# Nanobody design against a plasmid stabilization system protein

The target is a plasmid stabilization system protein from Alphaproteobacteria.

Target sequence: MNVNFTPQAIADLGEIHIRISQFDRNAADRVLSRIRQVIEIFESFPLLGREGGVEDTREFAISGLPYTIVYRILSPSDLDILTIVHQRKLYPPQED

Starting nanobody, numbered sequentially along its chain: QVQLVESGGGSVQPGESLRLSCQASGRIFFIPAMAWYRQAPGKQRELVARITFSGSTEYGDSAWGRFTISRDNTRNTVYLQMTSLNVEDTAVYYCNGDLRGAGSPGDGEDYWGRGTQVTVSS

Here is the predicted structure of the unmutated complex.
Amino acid sequence: MNVNFTPQAIADLGEIHIRISQFDRNAADRVLSRIRQVIEIFESFPLLGREGGVEDTREFAISGLPYTIVYRILSPSDLDILTIVHQRKLYPPQED
Amino acid sequence: QVQLVESGGGSVQPGESLRLSCQASGRIFFIPAMAWYRQAPGKQRELVARITFSGSTEYGDSAWGRFTISRDNTRNTVYLQMTSLNVEDTAVYYCNGDLRGAGSPGDGEDYWGRGTQVTVSS
């Protein structure tokens, strides 16, 4: 499975790094490494994420981090990472 | 397989400039931190510059005020702009990609290029 990144996904990785770096630069680097390792799994197991709210999307919540990878399988051989979002933004609280 | 390929090395005279490039190829998604190291004959490999995914930089003492590291995340490419070169800058320059984000080379999940020679002589 060929995994591609959209410009939005690259920007999201940069924003995640900036936000964590304000508190701990080494932690920011480790979080990005963790996200990369999870994405590597999709090369072999592209159906691992659950079906998303938008047609033809899948979502994978990263264990131990507040981030969800949103991706799309374009063909039997191609997959796009669409965005990497903080779980509160993807599922905002509906109540007080 | 991930490969790092350096380019832009060569022979120059003192006071001149060079720009090194390093592009990751193969099955790679992104590299959390990238760096340039150098090794002169008879010396230990030393950090020249490091850059994080969001662009924060760290410079070794040898690069102070003369070298600039930058990167293009969409191409998985890192650059080293070297100015005011002198004979002490003669070395093999190595590109490093730190896949663990640990901040130190040799932590077991980093990649190294084969190096590019920079020679500064009259």

All structures and binding effects described here are computed, and none has been measured.

## The CDR1 and CDR2 loops

The first design carries T52K + S54E in CDR2, and its predicted affinity is much lower. In the starting binder, T52 lies against target H17 and R25, while S54 hydrogen-bonds to H17 and touches I18. The variant cannot be placed reliably on the target. Lysine may be repelled by R25, or glutamate may be too long for the serine's place.

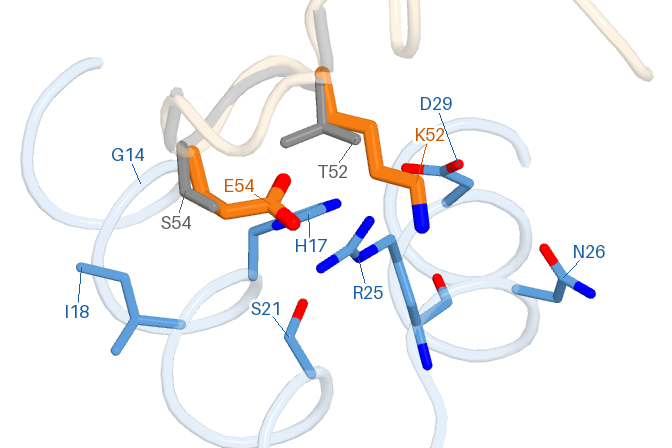
T52K + S54E overlaid on the earlier pose near target H17, I18 and R25, with old side chains gray, new ones orange and target residues blue. The close-ups each come from a single predicted structure, whose polar contacts are dashed; the text follows the consensus of the predictions, so the two can differ.

F29L + E109M is predicted to be very harmful. Binder F29, in CDR1, covers target V3, F5, I39, E40 and E43, whereas E109, in CDR3, only grazes target R36. No dependable pose emerges, and the cost of a smaller hydrophobic side chain cannot be separated from that of removing a negative charge near an arginine.

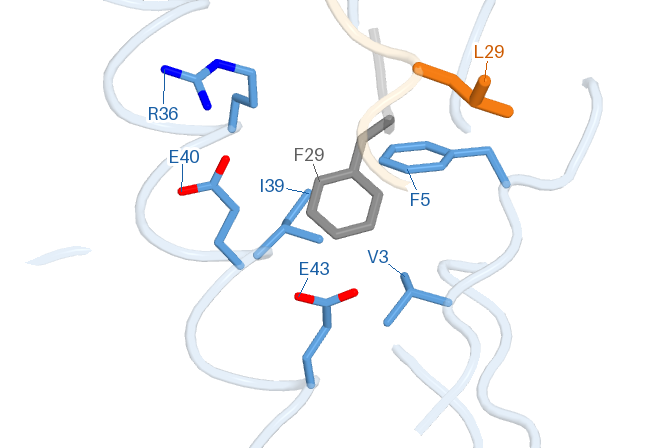
F29L overlaid on the earlier pose, beside target V3, F5, I39 and E43.

With T52R + S56K, the modelled interface deteriorates sharply. Binder T52 rests on target R25, and S56 just reaches it. The new contacts are uncertain, but both edits bring positive charge toward that arginine, so repulsion is a reasonable inference.

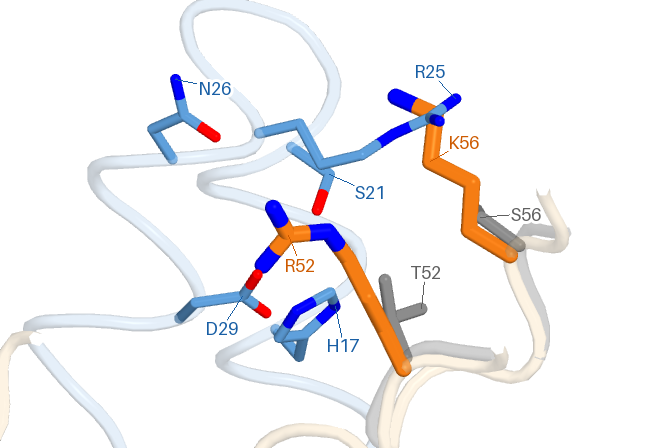
T52R + S56K overlaid on the earlier pose, near target H17, R25 and D29.

F29L + F30V raises predicted affinity and becomes the working design. Binder V30 keeps the phenylalanine's contacts with target F5, L13 and R36, while L29 has no stable partner. The neighbouring binder residues take up the slack: R27 packs against target E43, and I28 gains V3 and I39, now covering the patch that F29 held. The loop may settle better this way, though neither edit can take the credit alone. F29L is evidently tolerable in this pairing.

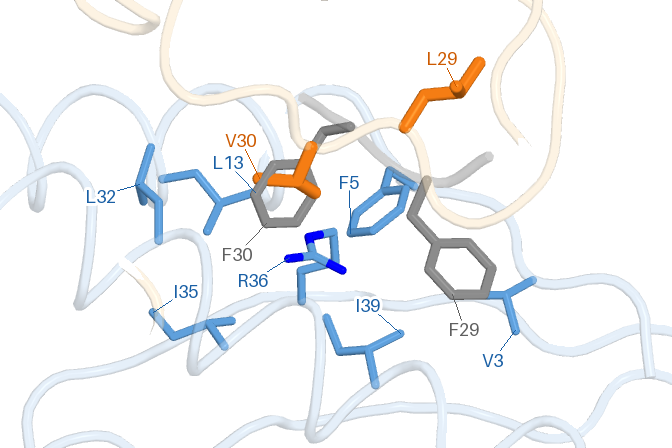
F29L + F30V with target V3, F5, L13, R36 and I39.

Next, I28N + D107T is predicted to be strongly harmful. Binder N28 hydrogen-bonds with target R36 but gives up the isoleucine's broad packing, including that on V3, F5 and I39. In CDR3, T107 loses the aspartate's hydrogen bond to target Q37, and the salt bridge from binder R27 to target E43 also disappears. A polar amide probably suits the hydrophobic patch poorly, although the other losses may contribute.

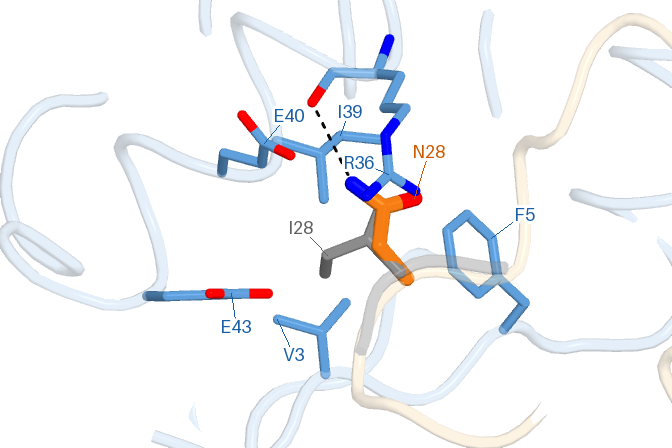
I28N among target V3, F5, R36, I39 and E43.

Predicted affinity falls steeply with I28L + P32W. Binder I28 sits on the patch around target F5 and I39, and P32 lies against the helix bearing target D29 and L32. The variant has no trustworthy pose. Leucine keeps the hydrophobicity but branches differently, while tryptophan adds bulk and removes proline's backbone restraint, so either could disturb the fit.

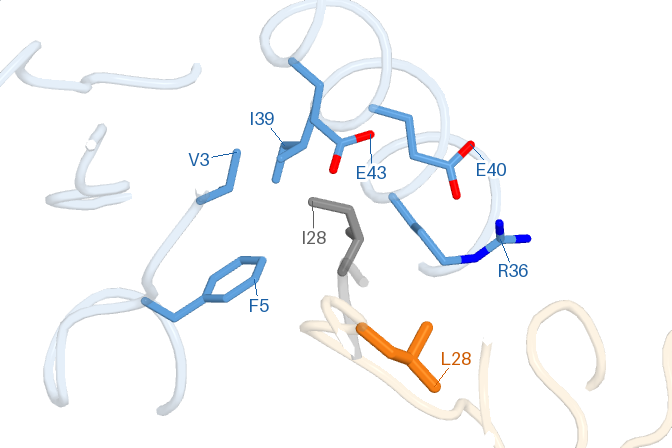
I28L overlaid on the earlier pose, with target V3, F5 and I39.

## CDR2 beside target H17 and R25

T52H + S56D improves the modelled interface, and both edits join the working design. Binder H52 retains the threonine's packing on target H17 and R25 and adds a hydrogen bond to D29. Binder D56 forms a salt bridge with R25, where serine had no lasting contact. Binder E58 now pairs with R25 too, and F53 reaches target I10. Negative charge seems to suit the surroundings of this arginine, consistent with the earlier results for basic side chains.

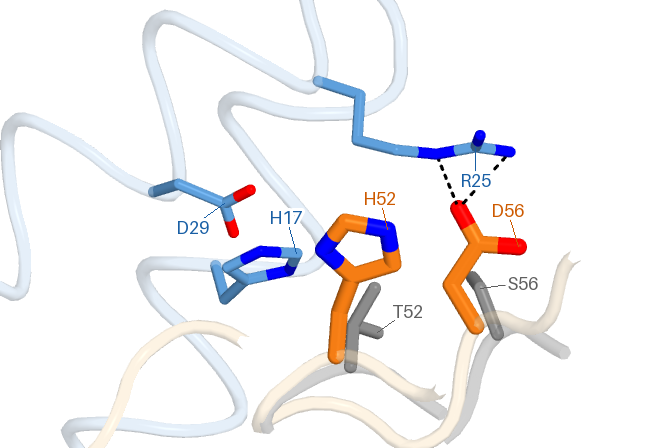
T52H + S56D facing target H17, R25 and D29.

For S54N + D56E, predicted affinity is far lower. Binder N54 still touches target H17 and I18, but its hydrogen bond goes to S21 instead of H17, while E56 preserves the salt bridge to R25. Binder H52 trades packing on H17 for a hydrogen bond to R25, F53 trades target I10 for H17, and P32 loses target L32. The longer side chains may displace the loop, but these contacts do not readily explain so large a drop.

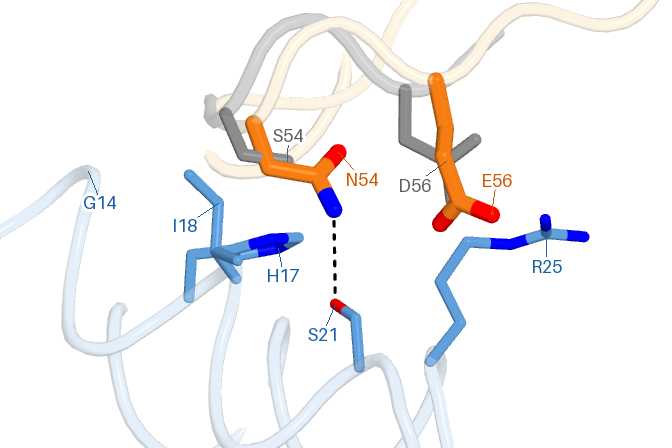
S54N + D56E beside target H17, I18, S21 and R25.

L29F + S54G is predicted to be harmless but offers no gain, so the working design stays as it is. Binder F29 merely brushes target F5, without recovering its original role. G54 hydrogen-bonds to target H17 through its backbone, suggesting that the serine side chain is dispensable. Elsewhere, binder F53 exchanges target I10 for H17, while I28 loses target R36 and V30 loses target L13.

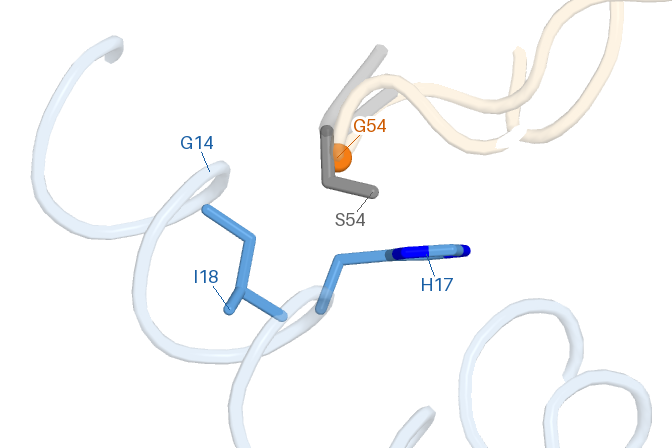
S54G next to target G14, H17 and I18.

## CDR1 and CDR3 along the target helix

The modelled interface deteriorates badly under V30G + P32Y. In the working design, binder V30 nestles among target F5, L13, L32 and R36, and P32 meets D29, L32 and S33. No reliable placement is found for the variant. Glycine would leave the hydrophobic site unfilled and tyrosine could crowd the helix, and both edits may loosen the loop.

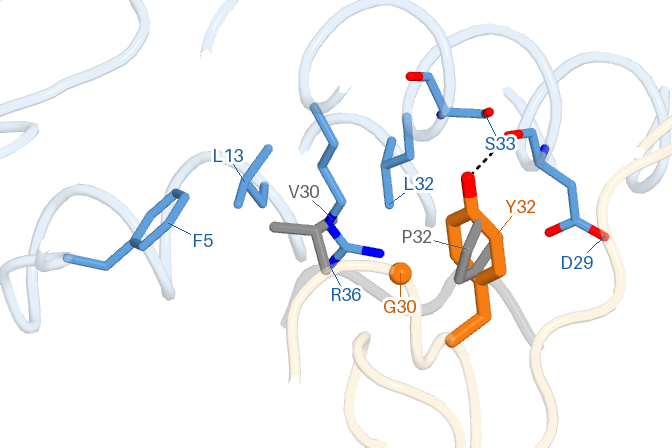
V30G + P32Y with target F5, L13, D29, L32 and S33.

I28W + G101W gives a much lower predicted affinity. Binder I28 already packs broadly around target F5 and I39, and G101, in CDR3, skims target N26, D29, R30 and S33. There may be too little room for tryptophan at one or both sites, though the pose is too uncertain to show a clash.

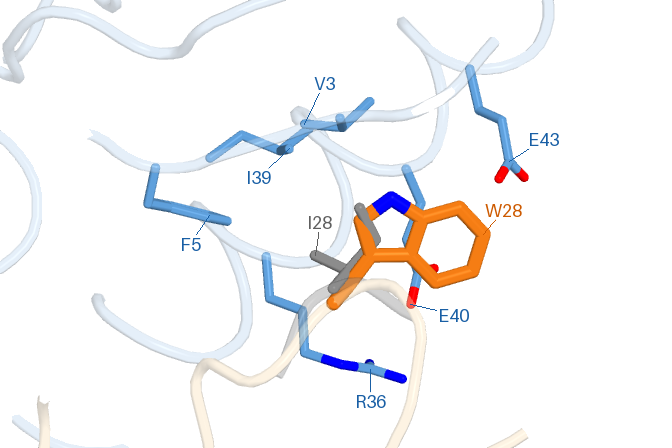
I28W beside target V3, F5, R36 and I39.

P32K + A33G is predicted to do considerable harm. Binder P32 lies on the target helix, and A33 lightly touches target D29. Lysine might seem a good partner for that aspartate, yet no convincing complex results. Replacing proline and alanine with more flexible residues may cost CDR1 the shape it needs.

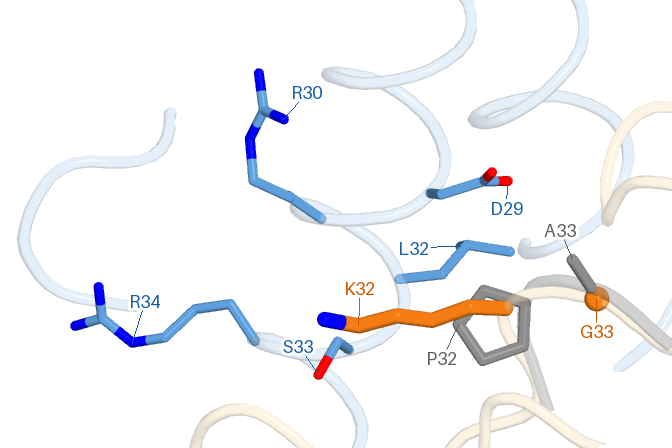
P32K + A33G overlaid on the earlier pose, along target D29, L32 and S33.

With V30Y + G101Y, predicted affinity drops a long way, and the binder's position is again unresolved. Tyrosine at binder position 30 would bring a hydroxyl into the largely nonpolar site around target L13 and L32. At position 101, it would put a ring where glycine skirts the helix. Since the starting binder accommodates F30, an aromatic ring at 30 is unlikely to be the whole explanation.

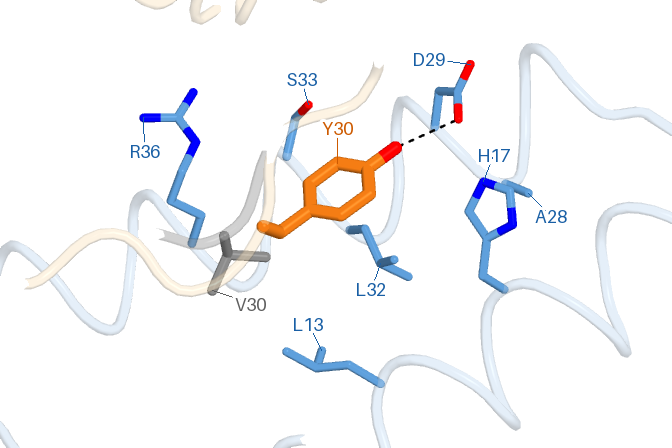
V30Y near target L13, H17, L32 and R36.

## The polar and hydrophobic sides of the interface

H52D + D56W lowers predicted affinity. Binder D52 stays against target H17 and forms a salt bridge with R25, but the histidine's hydrogen bond to target D29 is gone. W56 lies on R25 without the aspartate's charge pairing. Binder S54 gains a hydrogen bond to the backbone of target I18, F53 shifts from target I10 to H17, and P32 loses target L32 and S33. Moving the acid from 56 to 52 apparently does not make up for the losses.

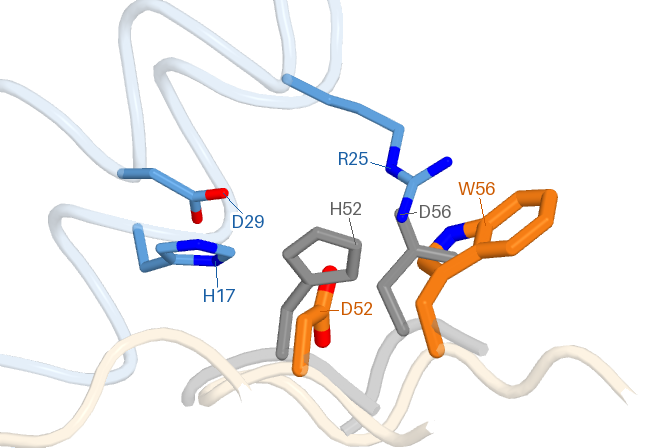
H52D + D56W with target H17, R25 and D29.

V30F + S54G leaves predicted affinity about the same and is not carried forward. Binder F30 keeps the valine's partners and also reaches target I35, while G54 again bonds to target H17 through its backbone. Binder D56 adds packing on target R25, and I28 loses R36. The site around position 30 seems to accept either hydrophobic side chain, with no evident reward for the larger one.

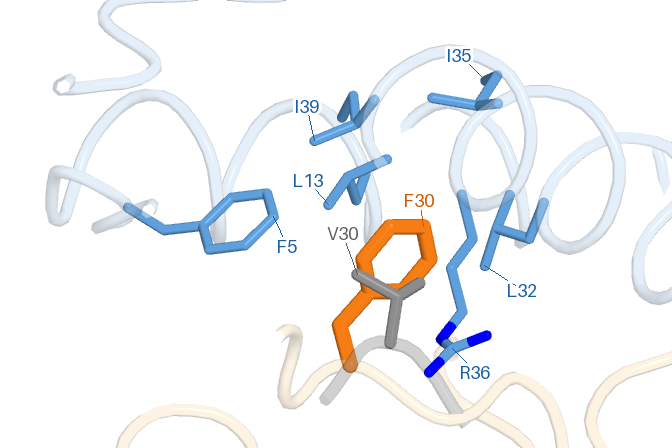
V30F among target F5, L13, L32, I35 and R36.

I28V + S54G is predicted to be helpful, and the working design takes both edits. Binder V28 holds on to target F5, I39, E40 and E43 while releasing V3 and R36. G54 makes its backbone hydrogen bond to target H17, F53 moves from target I10 to H17, and D56 packs against R25. The other designs containing S54G are neutral, which points toward valine, but their accompanying edits differ and nothing isolates it. Valine shares isoleucine's branching next to the backbone and may preserve its fit with less bulk.

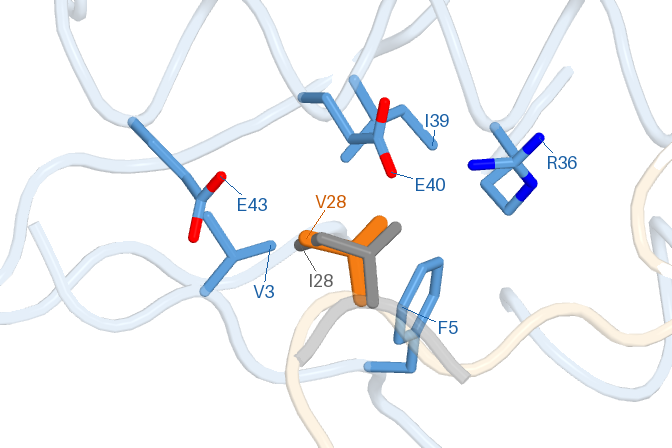
I28V with target F5, I39, E40 and E43.

Under H52S + D56S, the modelled interface deteriorates greatly. Binder S52 only grazes target H17 and D29, losing the histidine's packing and hydrogen bond. S56 scarcely reaches target R25 and cannot form a salt bridge, and binder E58 stops packing on that arginine. Short, neutral side chains appear unable to replace the reach and charge of H52 and D56.

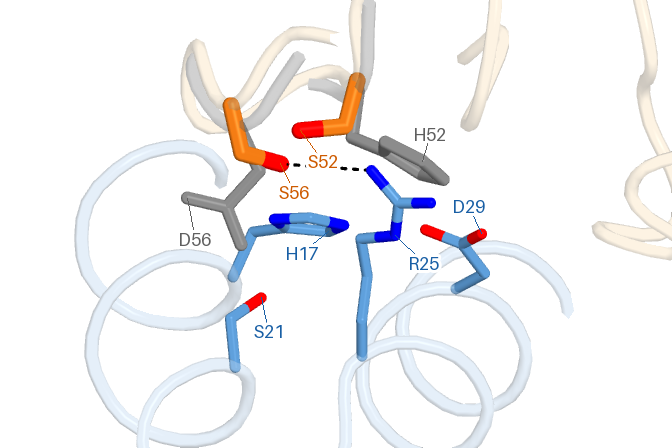
H52S + D56S near target H17, R25 and D29.

## The whole interface

The best design overall carries I28V + F29L + F30V + T52H + S54G + S56D. Its predicted affinity is much higher than that of the starting nanobody, and its interface is modelled with confidence.

Final sequence: QVQLVESGGGSVQPGESLRLSCQASGRVLVIPAMAWYRQAPGKQRELVARIHFGGDTEYGDSAWGRFTISRDNTRNTVYLQMTSLNVEDTAVYYCNGDLRGAGSPGDGEDYWGRGTQVTVSS

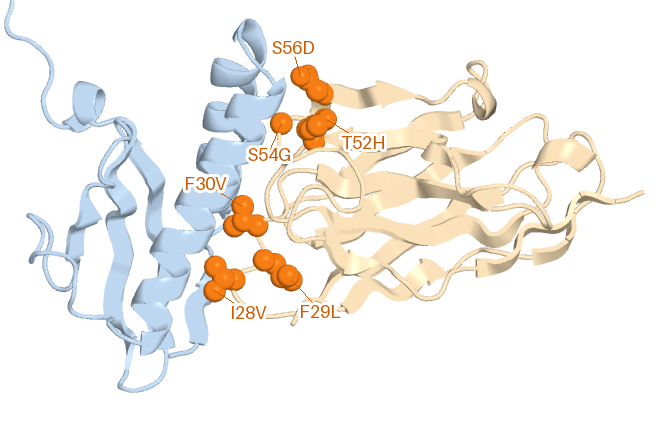
The final complex, with the target pale blue, the binder pale orange and side chains that differ from the start shown as orange spheres.

In CDR1, the predictions favor compact hydrophobic side chains. Binder position 28 suits valine or isoleucine against target F5 and I39, and position 30 suits valine or phenylalanine against F5, L13 and L32. Position 29 seems to matter little once 28 covers the patch. Proline is favored at 32, although every replacement comes paired with another edit.

In CDR2, they favor histidine at 52, between target H17, R25 and D29, and aspartate at 56, which joins binder E58 in pairing with R25. Position 54 suits glycine or serine, both small and able to hydrogen-bond to target H17.

Unedited binder residues complete the modelled interface. R27 forms a salt bridge with target E43, F53 lies on target L13, G14, H17 and L32, and framework T74 touches target I10. In CDR3, L99 hydrogen-bonds through its backbone to target S33, and E109 pairs with target R36.

With the caution that paired edits share responsibility, the predictions argue against positive charge near target R25, serine at both 52 and 56, and longer side chains at 54. They also disfavor asparagine, leucine or tryptophan at 28, glycine or tyrosine at 30, and large rings at 32 or 101, where the binder runs close to the target helix.